User: The target is a DUF3253 domain-containing protein from Pseudomonadota.

Target sequence: MMTQDSHSIPSLENDILKVLTRDATRTLSAPELAQAIAAEADWRSLLMPIRRAAVAMAQSGRLVIYRKGKPADPLDFRGVYRVGLPRLD

Starting nanobody, numbered sequentially along the chain: EVQLVESGGGLVQPGRSLTLSCAASGFTSSDAFMGWYRQAPGKQRELVAAIVDEYTVYADSVKGRFTISRDNAKNSIYLQMNSLRPEDTALYYCAKAVRPAARRSGGVVYTYWGQGTQVTVSS

The predicted pose of the binder on its target:
């Protein structure tokens, strides 16, 4: 569920969690997250804020960043990524 | 040092209730994913319910019947399971994900598992 303050850093982290918790078994790409959060607004403007939030959230253990299907170092990755809730396999 | 201990499983009849508990000890970070997973014989482990910050998530098959809750003072999470069905039969695991606070090699999140508590729903 999207909030009115989805662009602030604390609000964006909450929005990311809301989207991920809708289907805790899936990973989502940054465009997928941005589109789910922005709905019909300009979702591309969220891509950089989402990346920064995802890095911070991964460092605190609230999500995992994936590249090519494998967990990635939130402090040392480039290119296309997906995020998901921590998986236990 | 770090431990997750589940309890509360058992054999119950369909329609009855159980409460599972998971006590966490030895953790220094509080901003982690915690949740319940289950694994039935011959099936993959699946998420049942989890708490991430202020949000809860439930598998569709348990929505409305199961409730996850947290008591931060006791470092514990609970799973209230109502209206139990035979398909809920499984080994239930508590899990917690934390960031490595020291010795970070690449910053990968580490996940801790309990040993599991068996829930059997049978007449």
């Amino acid at each position: 569920m999207m909030t009115q303050d989805s662009h602030s850093i604390p609000s964006l982290e909450n929005d990311i969690l809301k989207v991920l918790t809708r289907d805790a078994t899936r990973t989502l790409s940054a465009p997928e997250l941005a589109q789910a959060i922005a709905a019909e607004a300009d979702w591309r403007s969220l891509l950089m804020p989402i990346r920064r939030a995802a890095v911070a959230m991964a460092q605190s253990g609230r999500l995992v960043i994936y590249r090519k299907g494998k967990p990635a170092d939130p402090l040392d990755f480039r290119g296309v990524y997906r995020v998901g809730l921590p998986r236990l396999d | 040092e770090v431990q997750l201990v589940e309890s509360g499983g058992g054999l119950v009849q369909p329609g009855r209730s159980l409460t599972l508990s998971c006590a966490a000890s030895g953790f220094t970070s509080s901003d982690a994913f915690m949740g319940w997973y289950r694994q039935a014989p011959g099936k993959q482990r699946e998420l049942v319910a989890a708490i991430v910050d202020e949000y809860t998530v439930y598998a569709d098959s348990v929505k409305g019947r199961f409730t996850i809750s947290r008591d931060n003072a006791k470092n514990s999470i609970y799973l209230q399971m109502n209206s139990l069905r035979p398909e809920d039969t499984a080994l239930y695991y508590c899990a917690k994900a934390v960031r490595p606070a020291a010795r970070r090699s690449g910053g990968v999140v580490y996940t801790y598992w309990g040993q599991g508590t068996q829930v059997t729903v049978s007449s």

All structures and binding outcomes here are predictions, with no experiments behind them.

What happens to affinity when Tyr55 to Phe in CDR2 and Arg99 to Asp in CDR3 are introduced into the binder?

Advisor: The starting binder has no reliable pose, so its contacts are unknown. Predicted affinity rises sharply, and this mutant becomes the baseline. Phe55 rests against the target's helical Asn14, Leu17 and Lys18, while Asp99 grazes target Gln59. Shedding the hydroxyl may suit the nonpolar surface around Leu17, but either mutation could be responsible.

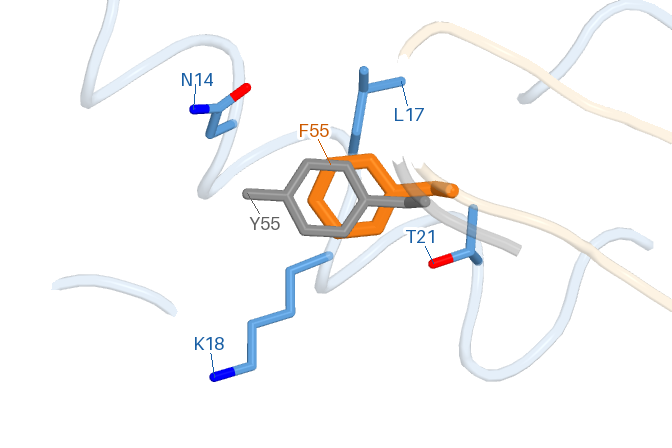
Tyr55 to Phe, with the old side chain gray, the new one orange, and target Asn14, Leu17, Lys18 and Thr21 blue. In every panel, a dashed line is a polar contact in that particular model; the discussion ignores those that don't recur across predictions.

User: Describe how the mutant with Asp31 to Glu in CDR1 and Thr111 to Gly in CDR3 binds compared with the baseline.

Advisor: Asp31 contacts target Arg62, and Thr111 target Leu88. The mutant is predicted to bind more tightly and becomes the baseline. Both new residues touch the target only lightly. Binder Leu47 gains a backbone hydrogen bond to target Asp89, while binder Phe33 loses one to target Gly61, along with some packing. Glycine may let the binder settle differently.

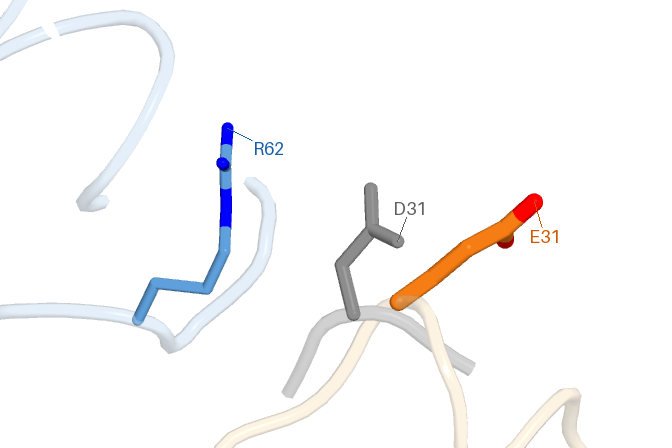
Asp31 to Glu beside target Arg62.

User: Would Val57 to Ile in CDR2, with Gly111 to Thr, hurt the binder's grip?

Advisor: Val57 sits against target Thr21 and Ala24, and Gly111 grazes target Leu88. Yes, predicted binding weakens, so the baseline stays. Ile57 also reaches target Leu85 and Thr111 presses on Leu88, but binder Leu47 loses its hydrogen bond. A side chain at 111 may obstruct that bond.

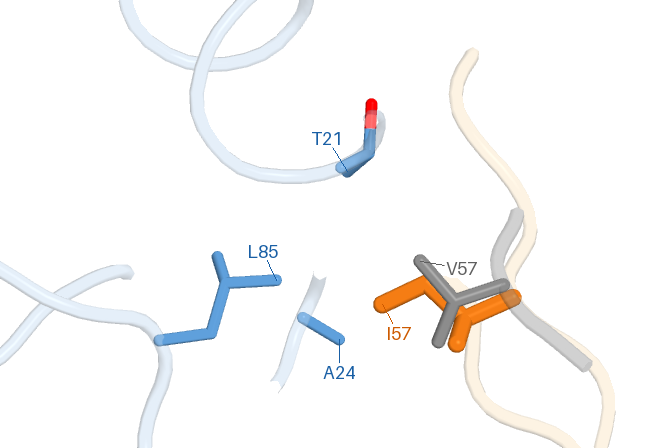
Val57 to Ile near target Thr21, Ala24 and Leu85.

User: Does Phe33 to Ile in CDR1, with Glu54 to Leu in CDR2, strengthen or weaken the complex?

Advisor: Phe33 lies on target Leu85 and Pro86, and Glu54 brushes target Asn14. The pair greatly weakens the modelled complex, leaving no reliable pose. Isoleucine may fail to cover that nonpolar patch as a flat ring does, though Leu54 could contribute.

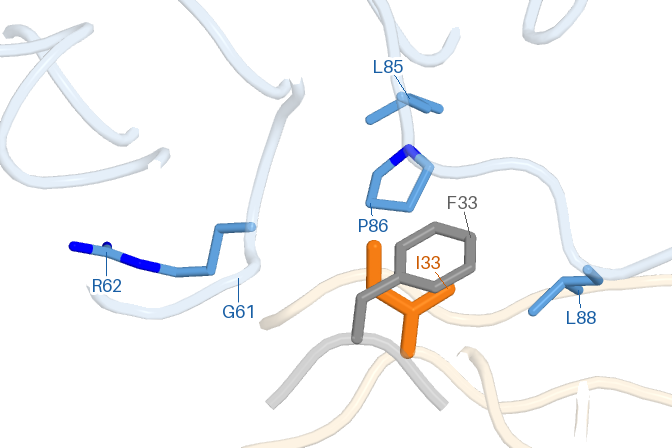
Phe33 to Ile near target Leu85, Pro86 and Leu88.

User: What happens to affinity with Val52 to Trp in CDR2 and Gly107 to Leu in CDR3?

Advisor: Val52 nestles against target Leu17 and Arg62, and Gly107 skims target Pro71. Predicted affinity falls steeply, and the binder cannot be placed with confidence. Tryptophan is plausibly too large for valine's space.

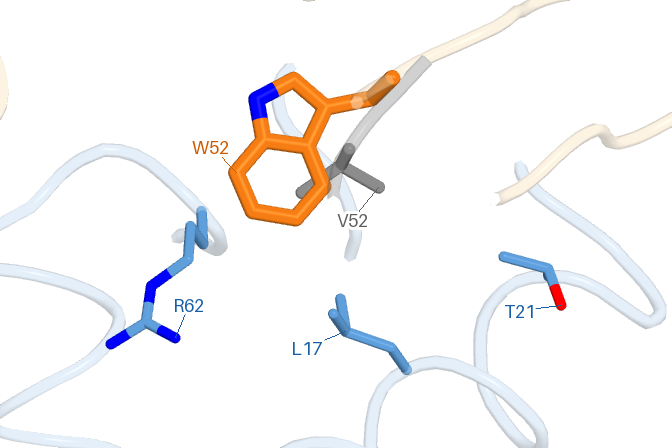
Val52 to Trp among target Leu17, Thr21 and Arg62.

User: How does the CDR3 mutant with Pro100 to Phe and Gly111 to Ile compare with the baseline?

Advisor: Pro100 contacts target Ala58 and Pro74, and Gly111 just reaches target Leu88. It is predicted to bind far more weakly. Phe100 meets target Asp73 and Pro74 and makes a backbone hydrogen bond to Gln59. Ile111 leans on Leu88, while binder Tyr37 and Leu47 lose target Asp89, again suggesting that bulk at 111 is costly.

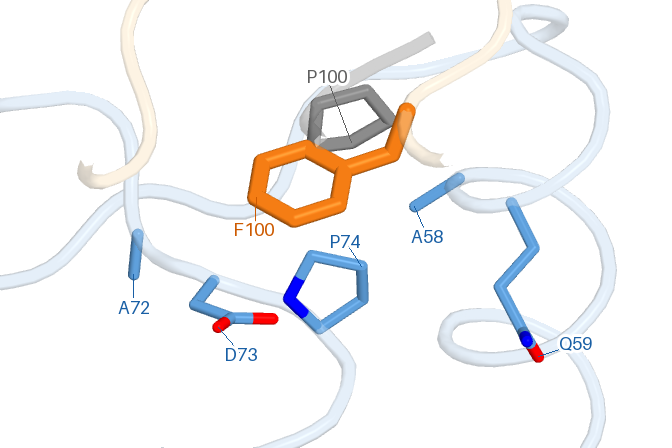
Pro100 to Phe near target Ala58, Gln59, Asp73 and Pro74.

User: Would Val52 to Ile with Glu54 to Asp hurt the grip?

Advisor: Val52 touches target Leu17 and Arg62, and Glu54 grazes target Asn14. Yes, predicted binding weakens greatly. Ile52 keeps both partners, and the shorter Asp54 makes no lasting contact. These small changes do not explain so large a loss.

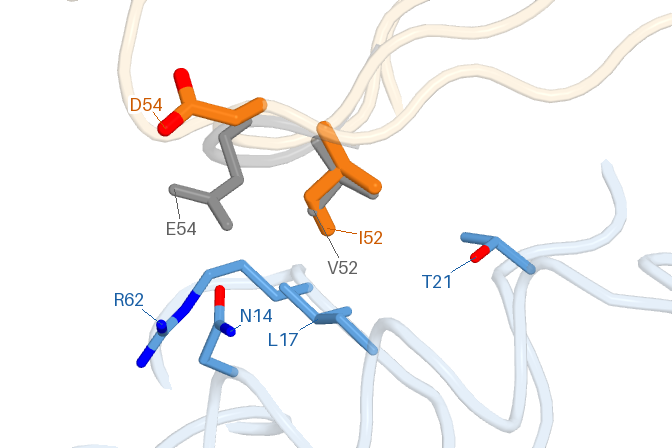
Val52 to Ile and Glu54 to Asp near target Asn14, Leu17 and Arg62.

User: Do Gly107 to Tyr and Val109 to Trp, both in CDR3, strengthen or weaken the complex?

Advisor: Gly107 skims target Pro71, while Val109 rests on both Pro71 and the target's strand residue Val64. They weaken the predicted complex. Tyr107 finds no steady partner and Trp109 keeps only Val64, so compact valine may fit better.

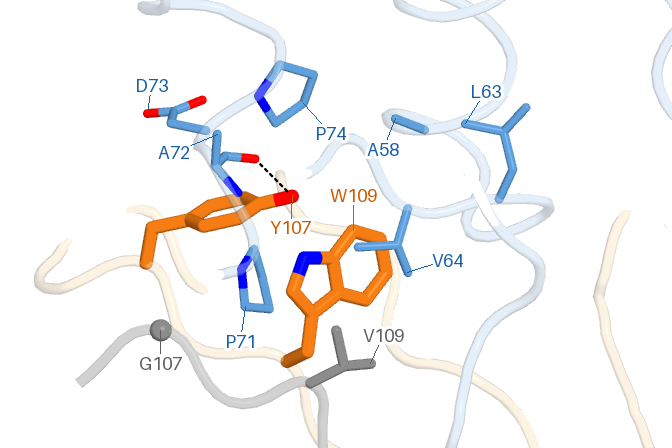
Val109 to Trp and Gly107 to Tyr near target Val64 and Pro71.

User: What happens to affinity with Asp53 to Ser in CDR2 and Pro100 to Gly?

Advisor: Asp53 forms a salt bridge with target Arg62, touches Leu17 and lies near the target's like-charged Glu13. Pro100 contacts target Ala58 and Pro74. Predicted affinity holds steady, and the baseline is kept. Ser53 hydrogen-bonds to target Asn14, and Gly100 makes backbone hydrogen bonds with target Ala58 and Gln59. These bonds and reduced repulsion may offset the lost contacts.

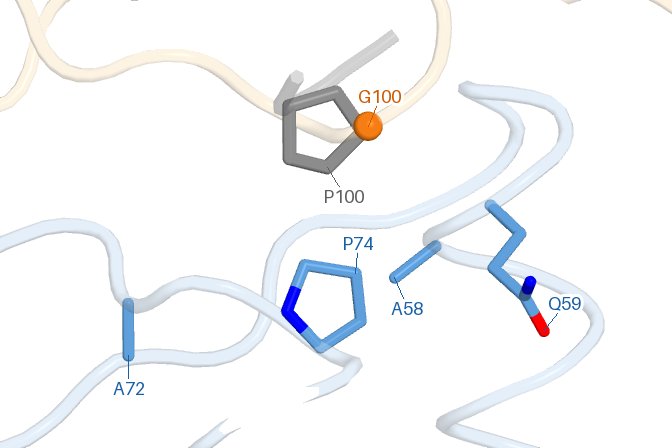
Pro100 to Gly near target Ala58, Gln59 and Pro74.

User: Describe binding with Lys96 to Glu and Arg103 to Val, both in CDR3.

Advisor: Lys96 brushes target Leu88, and Arg103 lies against target Pro71. The mutant is expected to bind far more weakly than the baseline and has no dependable pose. The charge reversal at 96 might disturb the loop, but the contacts leave the cause open.

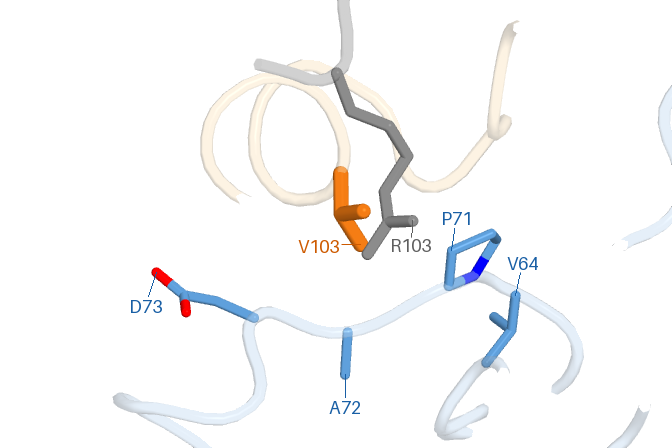
Arg103 to Val, laid onto the baseline pose, near target Val64 and Pro71.

User: Would Val57 to Ala with Arg103 to Phe hurt the grip?

Advisor: Val57 contacts target Thr21 and Ala24, and Arg103 target Pro71. Yes, modelled binding weakens. Ala57 keeps only Thr21, and Phe103 shifts to target Ala72, Asp73 and Pro74. Alanine may be too short, though the shift could also matter.

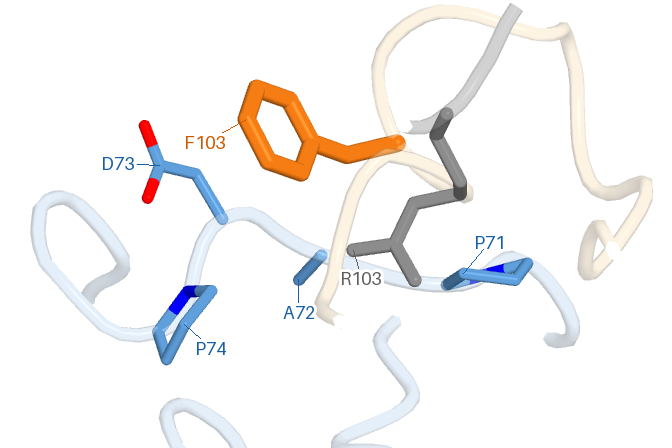
Arg103 to Phe near target Pro71 through Pro74, with the baseline binder laid onto the new pose.

User: Do Glu31 to Lys and Arg103 to Tyr strengthen or weaken the complex?

Advisor: Glu31 grazes target Ser60 and Arg62, and Arg103 rests on target Pro71. They are predicted to do neither. Lys31 keeps the same faint contacts, and Tyr103 covers target Val64 and Pro71. Neither original charge seems essential.

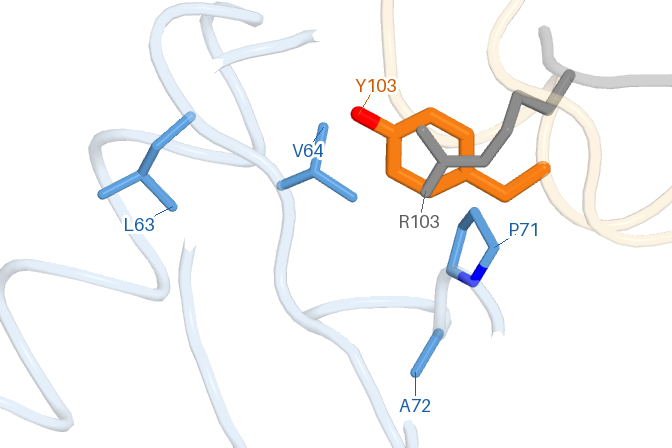
Arg103 to Tyr beside target Val64 and Pro71.

User: What happens to affinity when Glu31 to Lys comes with Pro100 to Gly?

Advisor: Glu31 skims target Ser60 and Arg62, and Pro100 sits on target Ala58 and Pro74. Computed affinity stays about level. Lys31 touches what Glu31 does, Gly100 again bonds to the target backbone at Ala58 and Gln59, and binder Gly107 gains a backbone hydrogen bond to target Tyr66. Such bonds may substitute for proline's packing.

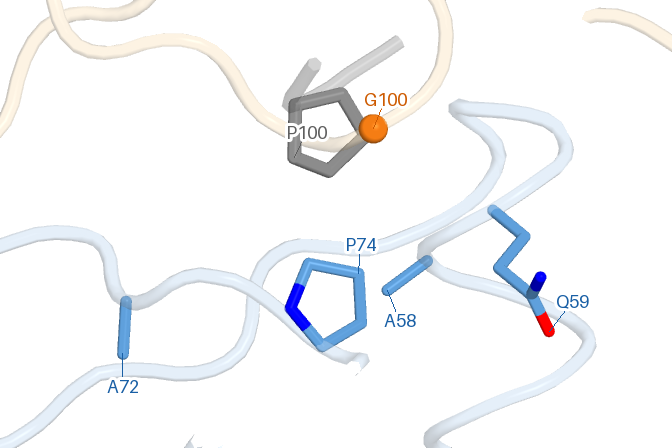
Pro100 to Gly with target Ala58, Gln59, Ala72 and Pro74.

User: How does the mutant with Thr56 to Ile in CDR2 and Val108 to Lys in CDR3 bind?

Advisor: Thr56 lightly touches target Thr21, and Val108 has no steady partner. It is predicted to bind much as the baseline does. Ile56 makes no lasting contact and Lys108 only brushes target Pro71, so both positions appear peripheral.

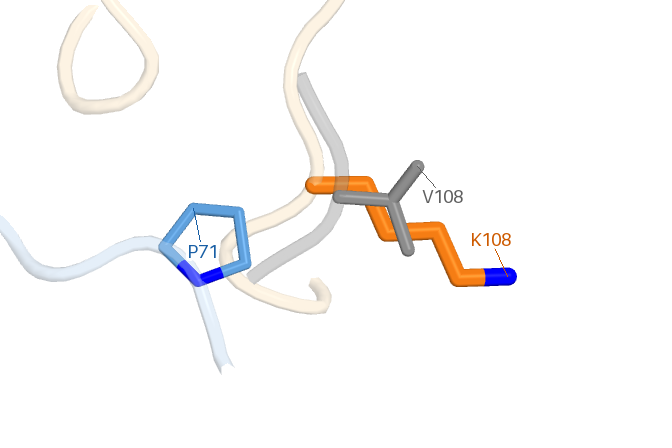
Val108 to Lys beside target Pro71.

User: Would Val52 to Met, with Val98 to His in CDR3, hurt the grip?

Advisor: Val52 contacts target Leu17 and Arg62, and Val98 grazes target Gly61. Yes, predicted binding drops severely, and no trustworthy pose emerges. This fits tight space at 52, although His98 may share the blame.

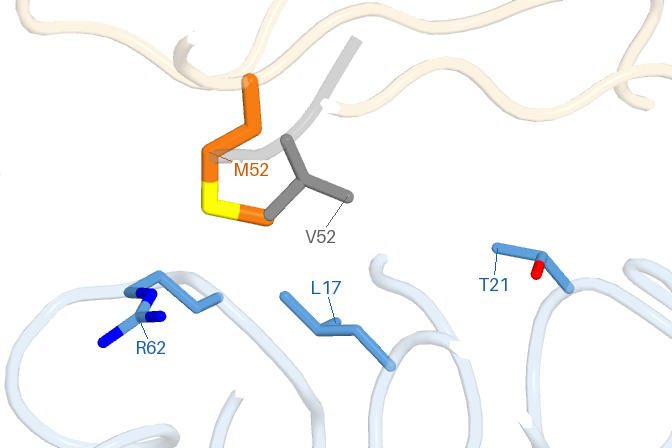
Val52 to Met among target Leu17, Thr21 and Arg62.

User: Do Phe33 to Tyr and Phe55 to Pro strengthen or weaken the complex?

Advisor: Phe33 covers target Leu85 and Pro86, and Phe55 spans target Asn14, Leu17, Lys18 and Thr21. They greatly weaken the modelled complex, leaving its pose uncertain. Proline removes a broad aromatic surface and may distort CDR2, while tyrosine's hydroxyl may be awkward to bury.

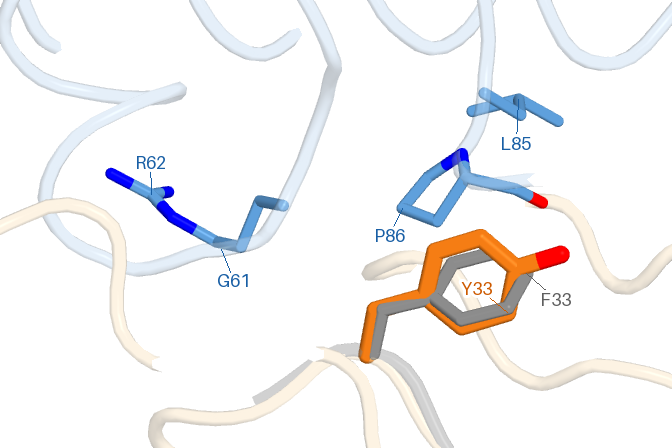
Phe33 to Tyr, laid onto the baseline pose, near target Leu85 and Pro86.

User: What happens to affinity with Val52 to Asp and Val109 to Trp?

Advisor: Val52 meets target Leu17 and Arg62, and Val109 target Val64 and Pro71. Predicted affinity falls sharply, with no reliable placement. Burying a charge against Leu17 is probably costly despite the nearby arginine, and Trp109 may add crowding.

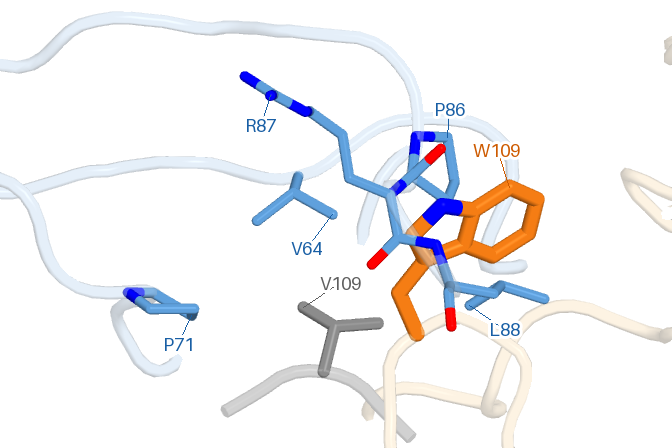
Val109 to Trp, laid onto the baseline pose, near target Val64 and Pro71.

User: Describe how the mutant with Phe33 to Glu and Arg103 to Phe binds.

Advisor: Phe33 rests on target Leu85 and Pro86, and Arg103 on target Pro71. Expected binding is far weaker than the baseline's, and the pose is unresolved. A carboxylate likely suits the Leu85 patch poorly, though Phe103 also appears in another weakened mutant.

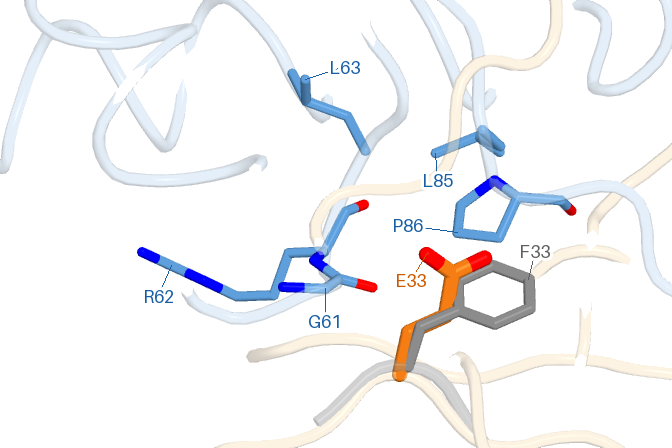
Phe33 to Glu, laid onto the baseline pose, near target Arg62, Leu85 and Pro86.

User: Would Pro100 to Gly with Arg103 to Ser hurt the grip?

Advisor: Pro100 touches target Ala58 and Pro74, and Arg103 target Pro71. No, binding is predicted to hold steady. Gly100 bonds to the backbone of target Gln59, and Ser103 takes up Pro74, suggesting that this stretch of CDR3 can rearrange.

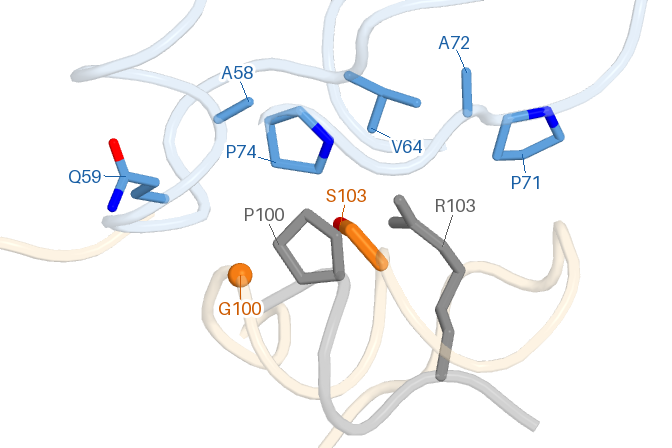
Pro100 to Gly and Arg103 to Ser near target Gln59, Pro71 and Pro74.

User: Which design ranks highest, and what does this target want from a binder?

Advisor: The second mutant remains the baseline, with far better predicted binding than the start. It carries Asp31 to Glu, Tyr55 to Phe, Arg99 to Asp and Thr111 to Gly.

Its sequence: EVQLVESGGGLVQPGRSLTLSCAASGFTSSEAFMGWYRQAPGKQRELVAAIVDEFTVYADSVKGRFTISRDNAKNSIYLQMNSLRPEDTALYYCAKAVDPAARRSGGVVYGYWGQGTQVTVSS

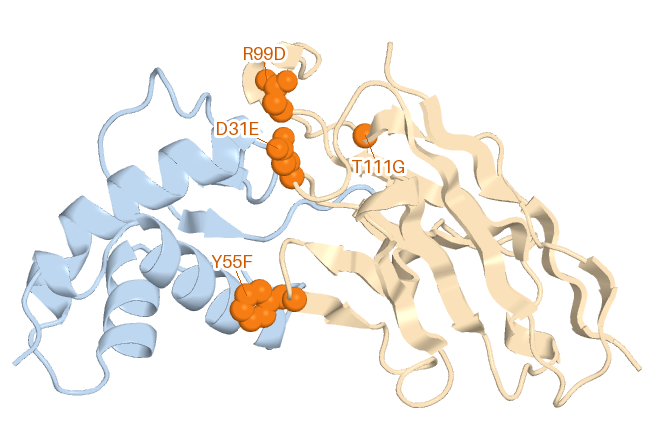
The whole final complex, with the target pale blue, the binder pale orange and side chains that differ from the start as orange spheres.

The predictions favor closely fitted nonpolar side chains on the binder: Phe33 on target Leu85 and Pro86, Phe55 along the helix around target Leu17, Val52 against target Leu17 and Arg62, Val57 on target Thr21 and Ala24, and Val109 on target Val64 and Pro71. They also favor glycine at 111, with the framework's Tyr37, Leu47 and Trp113 engaging target Leu88 and Asp89. Binder positions 31, 53, 56, 100, 103 and 108 tolerate some substitutions without a predicted gain.

They disfavor replacing either phenylalanine, adding bulk or charge at 52, and enlarging 109 or 111. Because the mutations all come in pairs, each single-position preference remains an inference.